Mutating a minibinder against a DUF6894 protein

A phenylalanine on one of the target's strands marks a hydrophobic patch in a site otherwise crowded with acidic side chains. The target is a DUF6894 domain-containing protein from Georhizobium profundi, or possibly one domain of it. All structures and binding changes here are computed, and none is measured at the bench.

Target sequence: MSIPMPRYFFDVIDAAGVHRDQEGQLFPTAQAADDEALIALLDIAREDMPKRRGGSLRIDVRNDQDNSIARKFLEVHQDVIEG

Starting binder, 94 residues: MIIRLTLKNLKQEGNKVIVEAVDENGREINIVYSLDEKGRLVKLEAEEIRKHLDDFRRSPAGVRALGIARLYYLNKDKSELEGKPVPLNFEAKD

Structure prediction before any mutation:
Amino acid sequence: MSIPMPRYFFDVIDAAGVHRDQEGQLFPTAQAADDEALIALLDIAREDMPKRRGGSLRIDVRNDQDNSIARKFLEVHQDVIEG
Amino acid sequence: MIIRLTLKNLKQEGNKVIVEAVDENGREINIVYSLDEKGRLVKLEAEEIRKHLDDFRRSPAGVRALGIARLYYLNKDKSELEGKPVPLNFEAKD
């Protein structure tokens, strides 16, 4: 008898606000969903942050009990240097 | 506005995973992920939604589609990833 794969939800938070995941996606384990959130955050930021010259991006992972199980946050902060 | 896409199929061509989706009018949308040997994203291309690609990338749908593509790319047994249509709806700027 196989165990059903749990569903995980990936909310995305950026400067525009909170984009709540209404659909979710099946992953074999919480660890797999947690790993994906980090890798996805870095993949998206690699494309986004050079274009925007910095900024912030956060991915929050929720399980199917609506419990937050992970939060991945990246911010590139630029201080003004006297020129 | 909300752009409504449904994932219909996944396929792999070398280092690319193609997410075959359709919009609500039946228009075919191909979302192409080029991945390196470790499954890290090299390039995301989707000509049919090109002007909304940044919005898609940063949306929950974009995160889910990337995760699905990566799992498909790295998984020796791809049958677990085949199944029901997956909604990929996302909010896009005008």
């Amino acid at each position: 008898m196989s165990i059903p794969m749990p569903r995980y939800f990936f909310d995305v938070i950026d400067a525009a606000g909170v984009h709540r995941d209404q659909e979710g996606q099946l992953f074999p384990t919480a660890q797999a969903a947690d790993d994906e959130a980090l890798i996805a955050l870095l993949d998206i930021a690699r494309e986004d942050m050079p274009k925007r010259r910095g900024g912030s991006l956060r991915i929050d992972v929720r399980n199917d009990q609506d419990n937050s199980i992970a939060r991945k946050f990246l911010e590139v902060h630029q201080d003004v240097i006297e020129g | 506005m909300i752009i409504r896409l449904t994932l219909k199929n996944l396929k792999q061509e070398g280092n690319k995973v193609i997410v075959e989706a359709v919009d609500e009018n039946g228009r075919e949308i191909n979302i192409v992920y080029s991945l390196d040997e470790k499954g890290r994203l090299v390039k995301l291309e989707a000509e049919e939604i090109r002007k909304h690609l940044d919005d898609f990338r940063r949306s929950p749908a974009g995160v889910r589609a990337l995760g699905i593509a990566r799992l498909y790319y790295l998984n020796k047994d791809k049958s677990e990833l085949e199944g029901k249509p997956v909604p990929l709806n996302f909010e896009a700027k005008d």

The binder's second helix lies across that phenylalanine, Phe10, while its first helix faces the target's Glu47 and Asp48. Each mutant is made from the running best, initially the starting binder.

1. With P60E+G67A, the binder's predicted hold on the target loosens. Both positions are in the second helix. Pro60 rests against the target's Val12, His19 and Asp21, whereas Glu60 loses Val12 and brings a negative charge near Asp21. Ala67 touches the target's Glu36 but lacks the backbone hydrogen bond that Gly67 makes to it. Either change could be responsible.

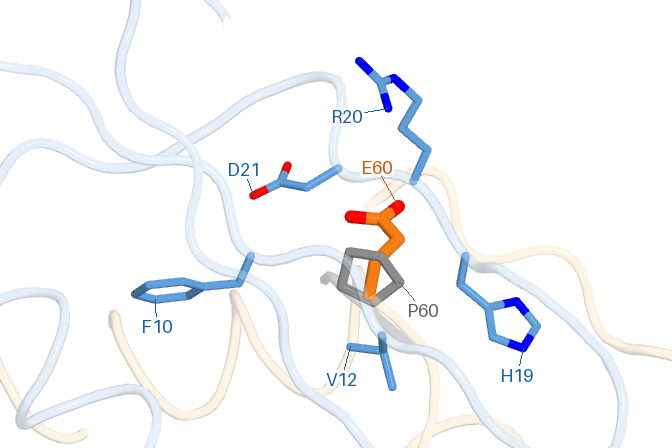
P60E beside the target's Val12, His19 and Asp21, with the old side chain gray, the new one orange and target residues blue. Each close-up shows one of several predicted models, with close polar atoms joined by dashes; only those that persist from model to model count as bonds in the text.

2. Relative to the running best, R58W+P60I greatly weakens the predicted association. Arg58, in the first helix, forms salt bridges with the target's Asp14 and Asp48, which tryptophan cannot do, and isoleucine replaces the compact proline ring with a branched chain. The mutant has no reliable placement, so its new contacts are unknown.

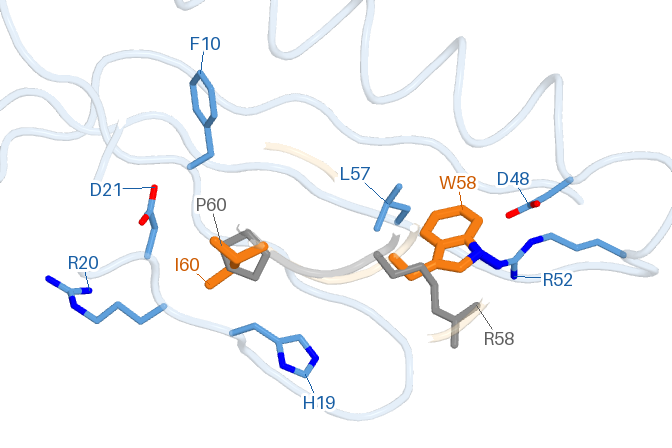
R58W+P60I with the target's His19, Asp21, Asp48 and Arg52.

3. Here R40F+R64Q sharply lowers predicted binding, and the binder's position becomes uncertain. Its loop residue Arg40 only grazes the target's Asp43, but Arg64, in the second helix, pairs with the target's Asp21 and lies along Glu23, Gly24 and Gln25. Losing that charge pair to a neutral glutamine seems the likelier cause.

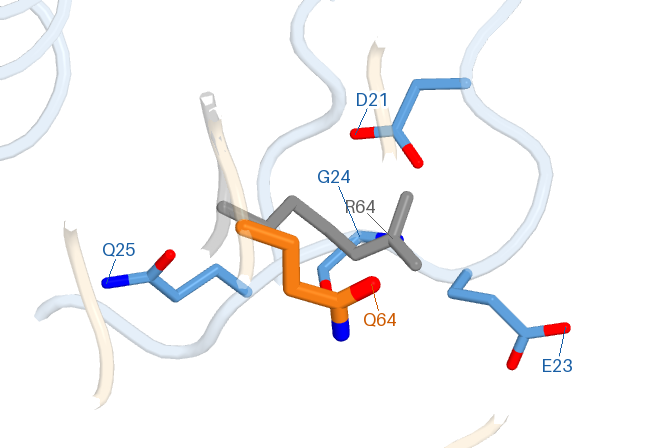
R64Q with the target's Asp21, Glu23, Gly24 and Gln25.

4. The V63L+R64Q mutant is predicted to engage the target far less strongly than the running best. No dependable complex emerges. Val63 sits against the target's Phe10, where a longer leucine may not fit. Sharing R64Q with the previous mutant adds to the suspicion about that mutation without isolating it.

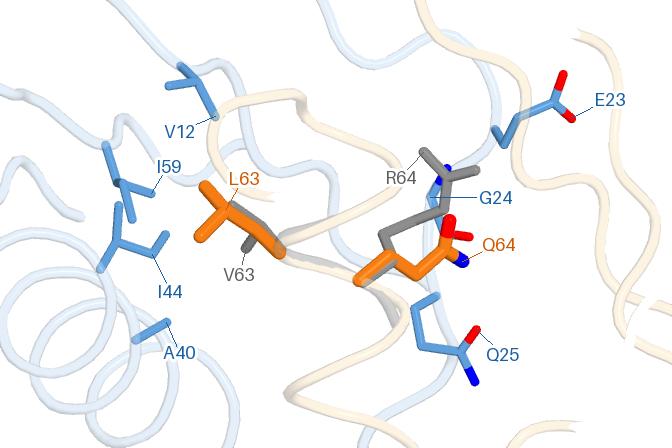
V63L+R64Q laid onto the earlier design's pose, near the target's Val12, Glu23, Gln25 and Ile44.

5. With P60E+R70Q, the modelled hold loosens drastically, leaving no trustworthy pose. Arg70, in the second helix, bridges the target's Glu36 and Asp43 and leans on Ile39. Glutamine gives up that charge, while Glu60 again adds an acid at a position facing the target's Asp21. The two costs may compound.

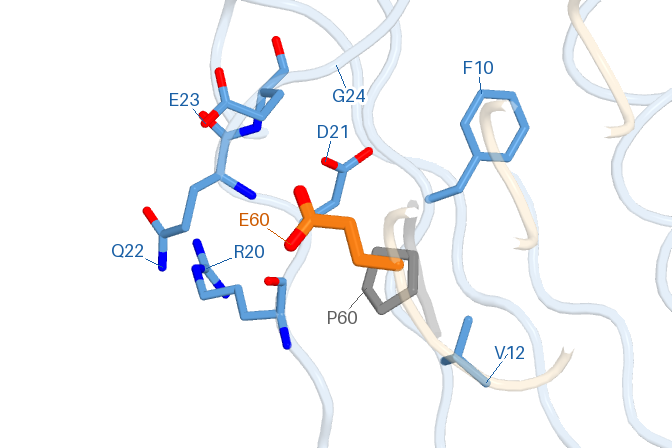
P60E laid onto the earlier design's pose, near the target's Phe10, Val12 and Asp21.

6. Relative to the running best, V63R+G67K severely weakens the predicted association. Positive charge might seem suited to an acidic site, but Val63 faces the target's Phe10 ring, and Gly67 brings the helix backbone right up to its Glu36. Long charged chains probably lack room here, though the docking is too uncertain to show it.

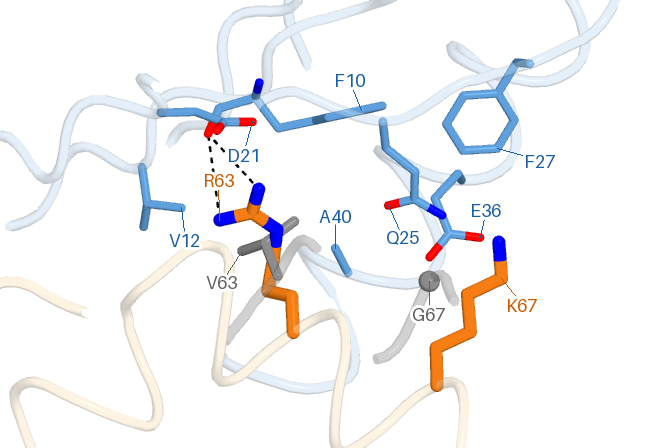
V63R+G67K among the target's Phe10, Gln25, Phe27 and Glu36.

7. Here P60Y lowers predicted binding steeply, with no credible bound arrangement. This single mutation shows that position 60 matters in its own right. Proline fits against the target's Val12, His19 and Asp21 and also restrains the binder's backbone. A large, freely rotating aromatic ring presumably reproduces neither property.

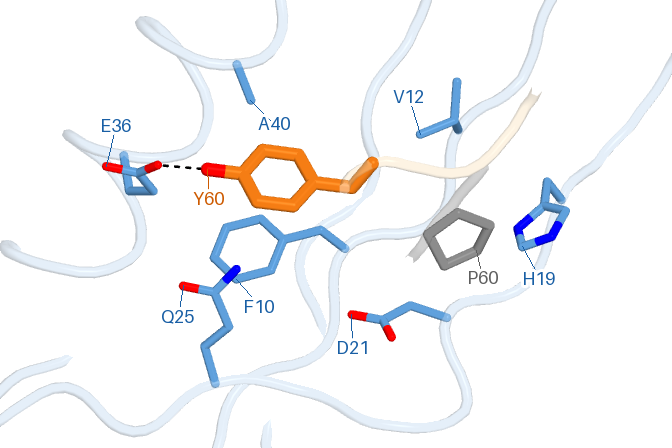
P60Y with the target's Phe10, Val12, His19 and Asp21.

8. The R58D+G67H mutant is expected to engage the target much less strongly than the running best. Aspartate reverses the charge facing the target's Asp14 and Asp48, and histidine adds a ring where glycine approaches its Glu36. Repulsion and crowding are both plausible, but the complex is too poorly defined to tell.

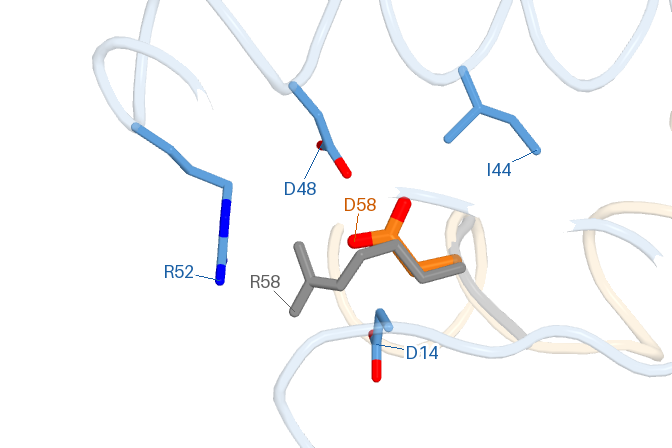
R58D laid onto the earlier design's pose, near the target's Asp14, Ile44, Asp48 and Arg52.

9. With R70S+P87V, the predicted hold is essentially unchanged. Ser70 keeps none of arginine's contacts with the target's Glu36, Ile39 and Asp43, while Val87, in a loop, touches its Glu23 just as proline does. Rearrangement may compensate: the binder's Arg57 trades the target's Asp48 for Asp43, and the binder's Arg58 and Val63 gain packing. Neither mutation is kept.

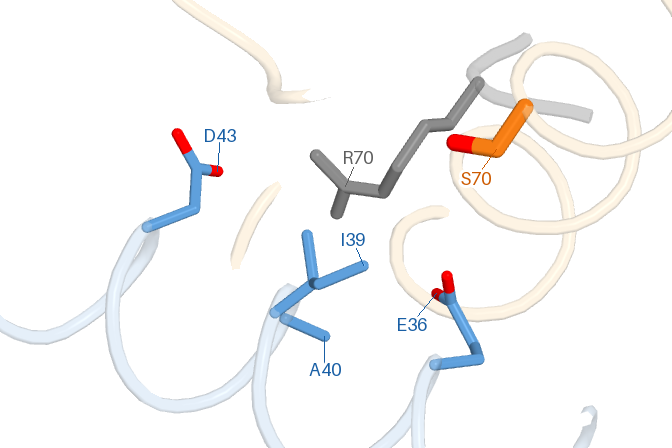
R70S facing the target's Glu36, Ile39, Ala40 and Asp43.

10. Relative to the running best, K78T+E80D strengthens the predicted association. Both are loop positions, and neither lysine nor threonine at 78 makes lasting contact. Glu80 merely brushes the target's Met5, whereas the shorter Asp80 settles against its Leu26. The binder's Arg57 also gains a salt bridge to the target's Glu47, though some packing on Gln25 is lost. The closer loop contact may explain the gain, and both mutations carry forward.

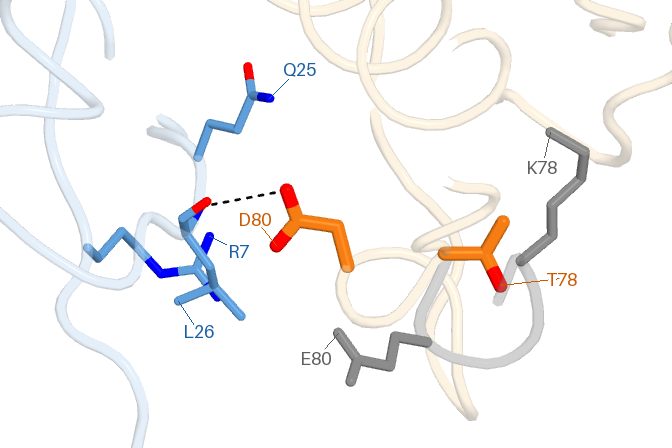
K78T+E80D, with the old binder laid onto the new pose, near the target's Arg7, Gln25 and Leu26.

11. Here R70N lowers predicted binding. Like serine, asparagine loses the salt bridges to the target's Glu36 and Asp43, and the binder's Arg57 again picks up Asp43. This time, however, the binder's Leu41 also loses its backbone hydrogen bond and packing with Asp43. That may be why this mutant suffers while R70S+P87V does not, although their backgrounds also differ.

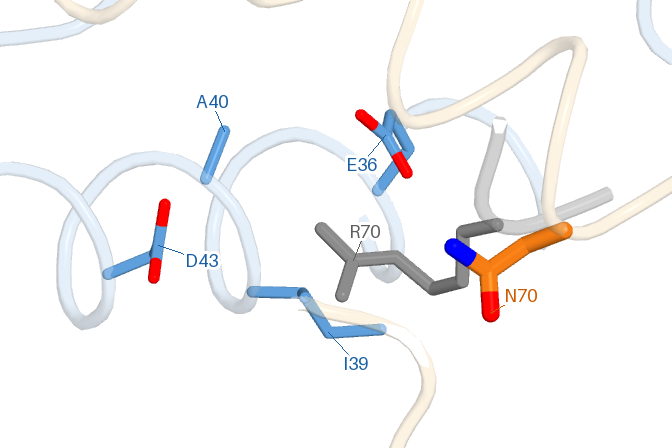
R70N facing the target's Glu36, Ile39, Ala40 and Asp43.

12. The R58Y mutant is predicted to engage the target more strongly than the running best. Arginine pairs with the target's Asp14 and Asp48 but sits near the like-charged Arg52. Tyrosine instead packs against the target's Ile44, Asp48, Arg52 and Leu57 and hydrogen bonds to Asp48 and Arg52. The binder's Arg40, Leu41 and Leu44 gain contacts too. A neutral ring with a hydroxyl seems to suit this mix of charged and greasy neighbors, and R58Y carries forward.

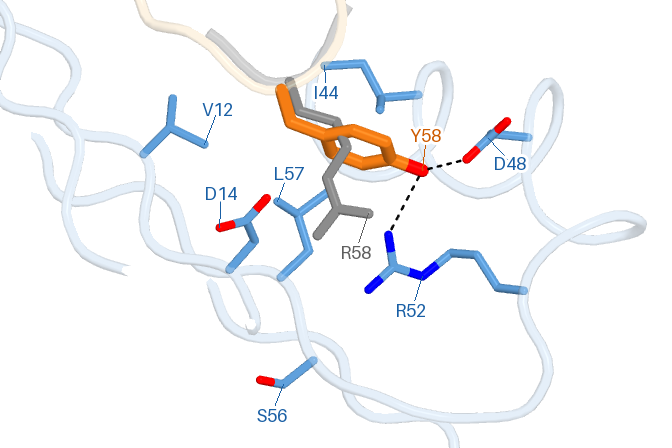
R58Y among the target's Asp14, Ile44, Asp48, Arg52 and Leu57.

13. With L66G, the computed hold loosens greatly. Leu66, in the second helix, covers the target's Ala40, whereas glycine makes only a glancing contact with its Glu36. The binder's Val63 picks up Ala40, but its Arg40 loses the target's Ile39 and Asp43. Glycine probably leaves a hydrophobic gap and may destabilize the helix.

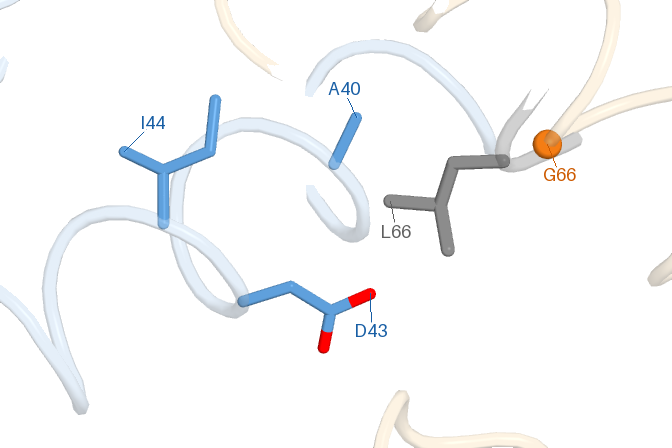
L66G opposite the target's Ala40, Asp43 and Ile44.

14. Relative to the running best, P60L+V63I greatly weakens the predicted association, and the binder cannot be placed reliably. Both mutations preserve hydrophobicity but add bulk at positions facing the target's Val12, His19 and Phe10. Shape seems to matter on this patch, although V63I may simply be accompanying a harmful loss of proline.

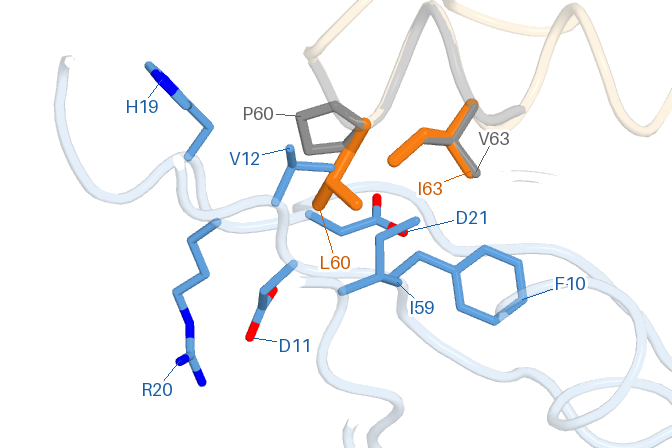
P60L+V63I laid onto the earlier design's pose, near the target's Phe10, Val12, His19 and Asp21.

15. Here Y58K sharply lowers predicted binding. Lysine still touches the target's Ile44 and forms a salt bridge with Asp48, but it loses tyrosine's hydrogen bonds and its packing on Arg52 and Leu57. Nor does it pair with the target's Asp14 as arginine does. Positive charge alone is apparently not enough here.

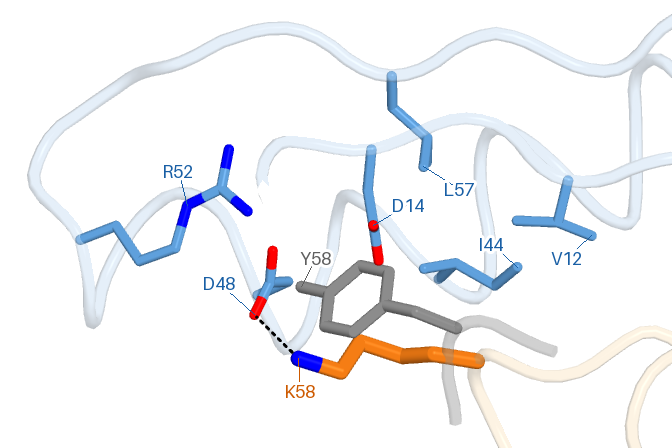
Y58K among the target's Asp14, Ile44, Asp48, Arg52 and Leu57.

16. The R40G+R64G mutant is predicted to engage the target far less strongly than the running best. In that design, the binder's Arg40 pairs with the target's Asp43 and touches Ile39, while Arg64 pairs with Asp21 and hydrogen bonds to the Gly24 backbone. Glycines can make none of these side-chain contacts, and no convincing pose remains. Again, the loss of Arg64 is not tested alone.

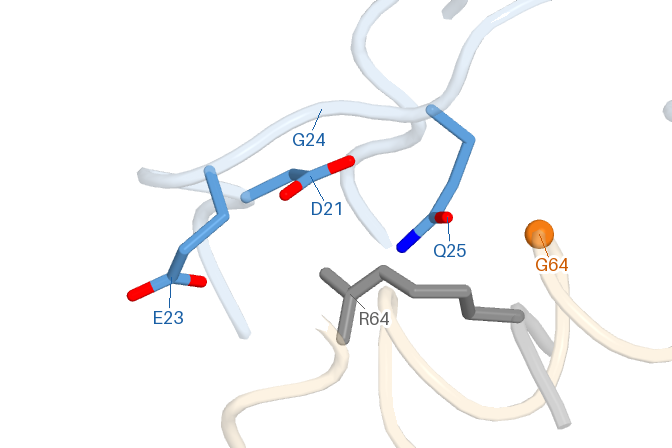
R64G with the target's Asp21, Glu23, Gly24 and Gln25.

17. With Y58R+L71K, the predicted hold tightens. Arg58 gives up tyrosine's broader packing and restores the salt bridges to the target's Asp14 and Asp48. Leu71, in the second helix, has no persistent contact, but Lys71 hydrogen bonds to the target's Gln25 and Leu26 backbone and lies against Phe27. Both mutations carry forward. This design differs from mutant 10 only by L71K and is predicted to bind better, which points to the lysine. Whether the return to arginine helps is unresolved.

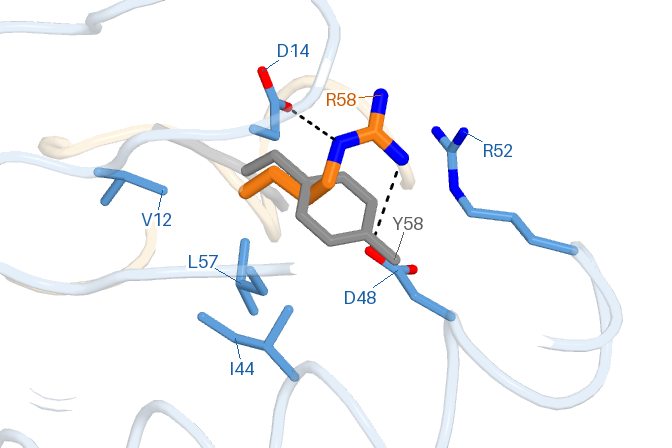
Y58R among the target's Asp14, Ile44, Asp48, Arg52 and Leu57.

18. Relative to the running best, R57K+R70E greatly weakens the predicted association. In the first helix, Lys57 trades arginine's packing on the target's Ile44 and Glu47 for salt bridges to Glu47 and Asp48. Glu70 puts a negative charge beside the target's Glu36 and Asp43, exactly where arginine pairs with them, and the binder's Lys71 loses its bond to Gln25. The charge reversal is the likelier cause.

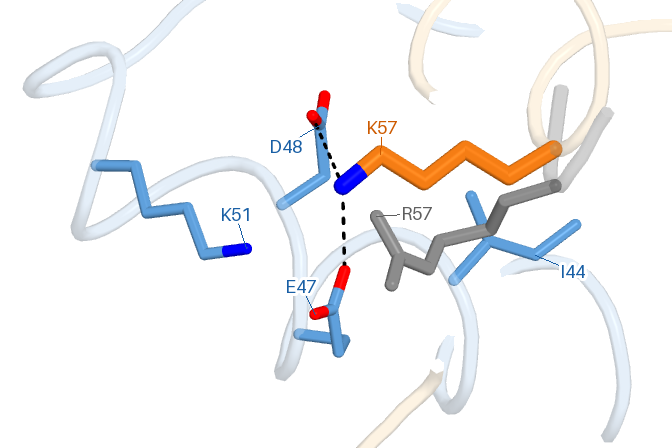
R57K with the target's Ile44, Glu47, Asp48 and Lys51.

The overall best is mutant 17, which differs from the start by L71K+K78T+E80D. Its modelled interface is confident, and it is predicted to bind far better than the starting design.

Final sequence: MIIRLTLKNLKQEGNKVIVEAVDENGREINIVYSLDEKGRLVKLEAEEIRKHLDDFRRSPAGVRALGIARKYYLNKDTSDLEGKPVPLNFEAKD

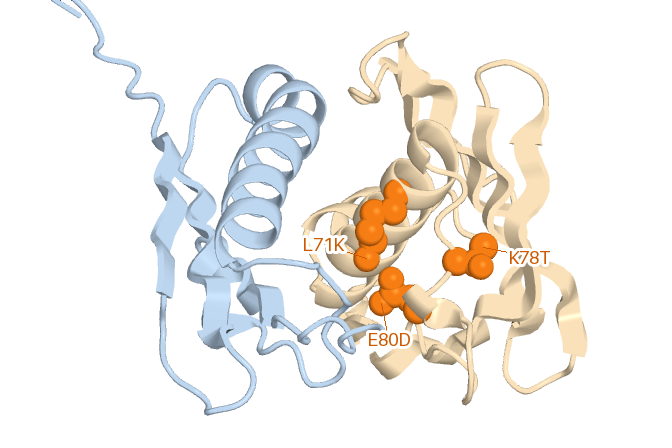
The final complex, with the target pale blue, the binder pale orange and the side chains that differ from the start as orange spheres.

The predictions favor a compact hydrophobic core of binder residues: Pro60 against the target's Val12 and His19, Val63 on Phe10, Leu66 over Ala40, and Gly67 leaving room near Glu36. Single mutations support Pro60 and Leu66, while the case for Val63 and Gly67 rests on double mutants.

Around that core, they favor arginines facing the target's acids: Arg64 at Asp21, and Arg70 between Glu36 and Asp43, although one serine mutant tolerates losing the latter. Binder position 58 takes arginine, which pairs with the target's Asp14 and Asp48, or tyrosine, which packs and hydrogen bonds nearby. The target's Gln25 to Phe27 loop favors Lys71, whose chain can pack while its tip donates hydrogen bonds, and probably the short Asp80.

The changes to avoid, going by these predictions, are replacing Pro60, adding bulk at 63 or 67, stripping the side chain from 66, putting lysine at 58, and placing acids at 58, 60 or 70, where they face the target's own.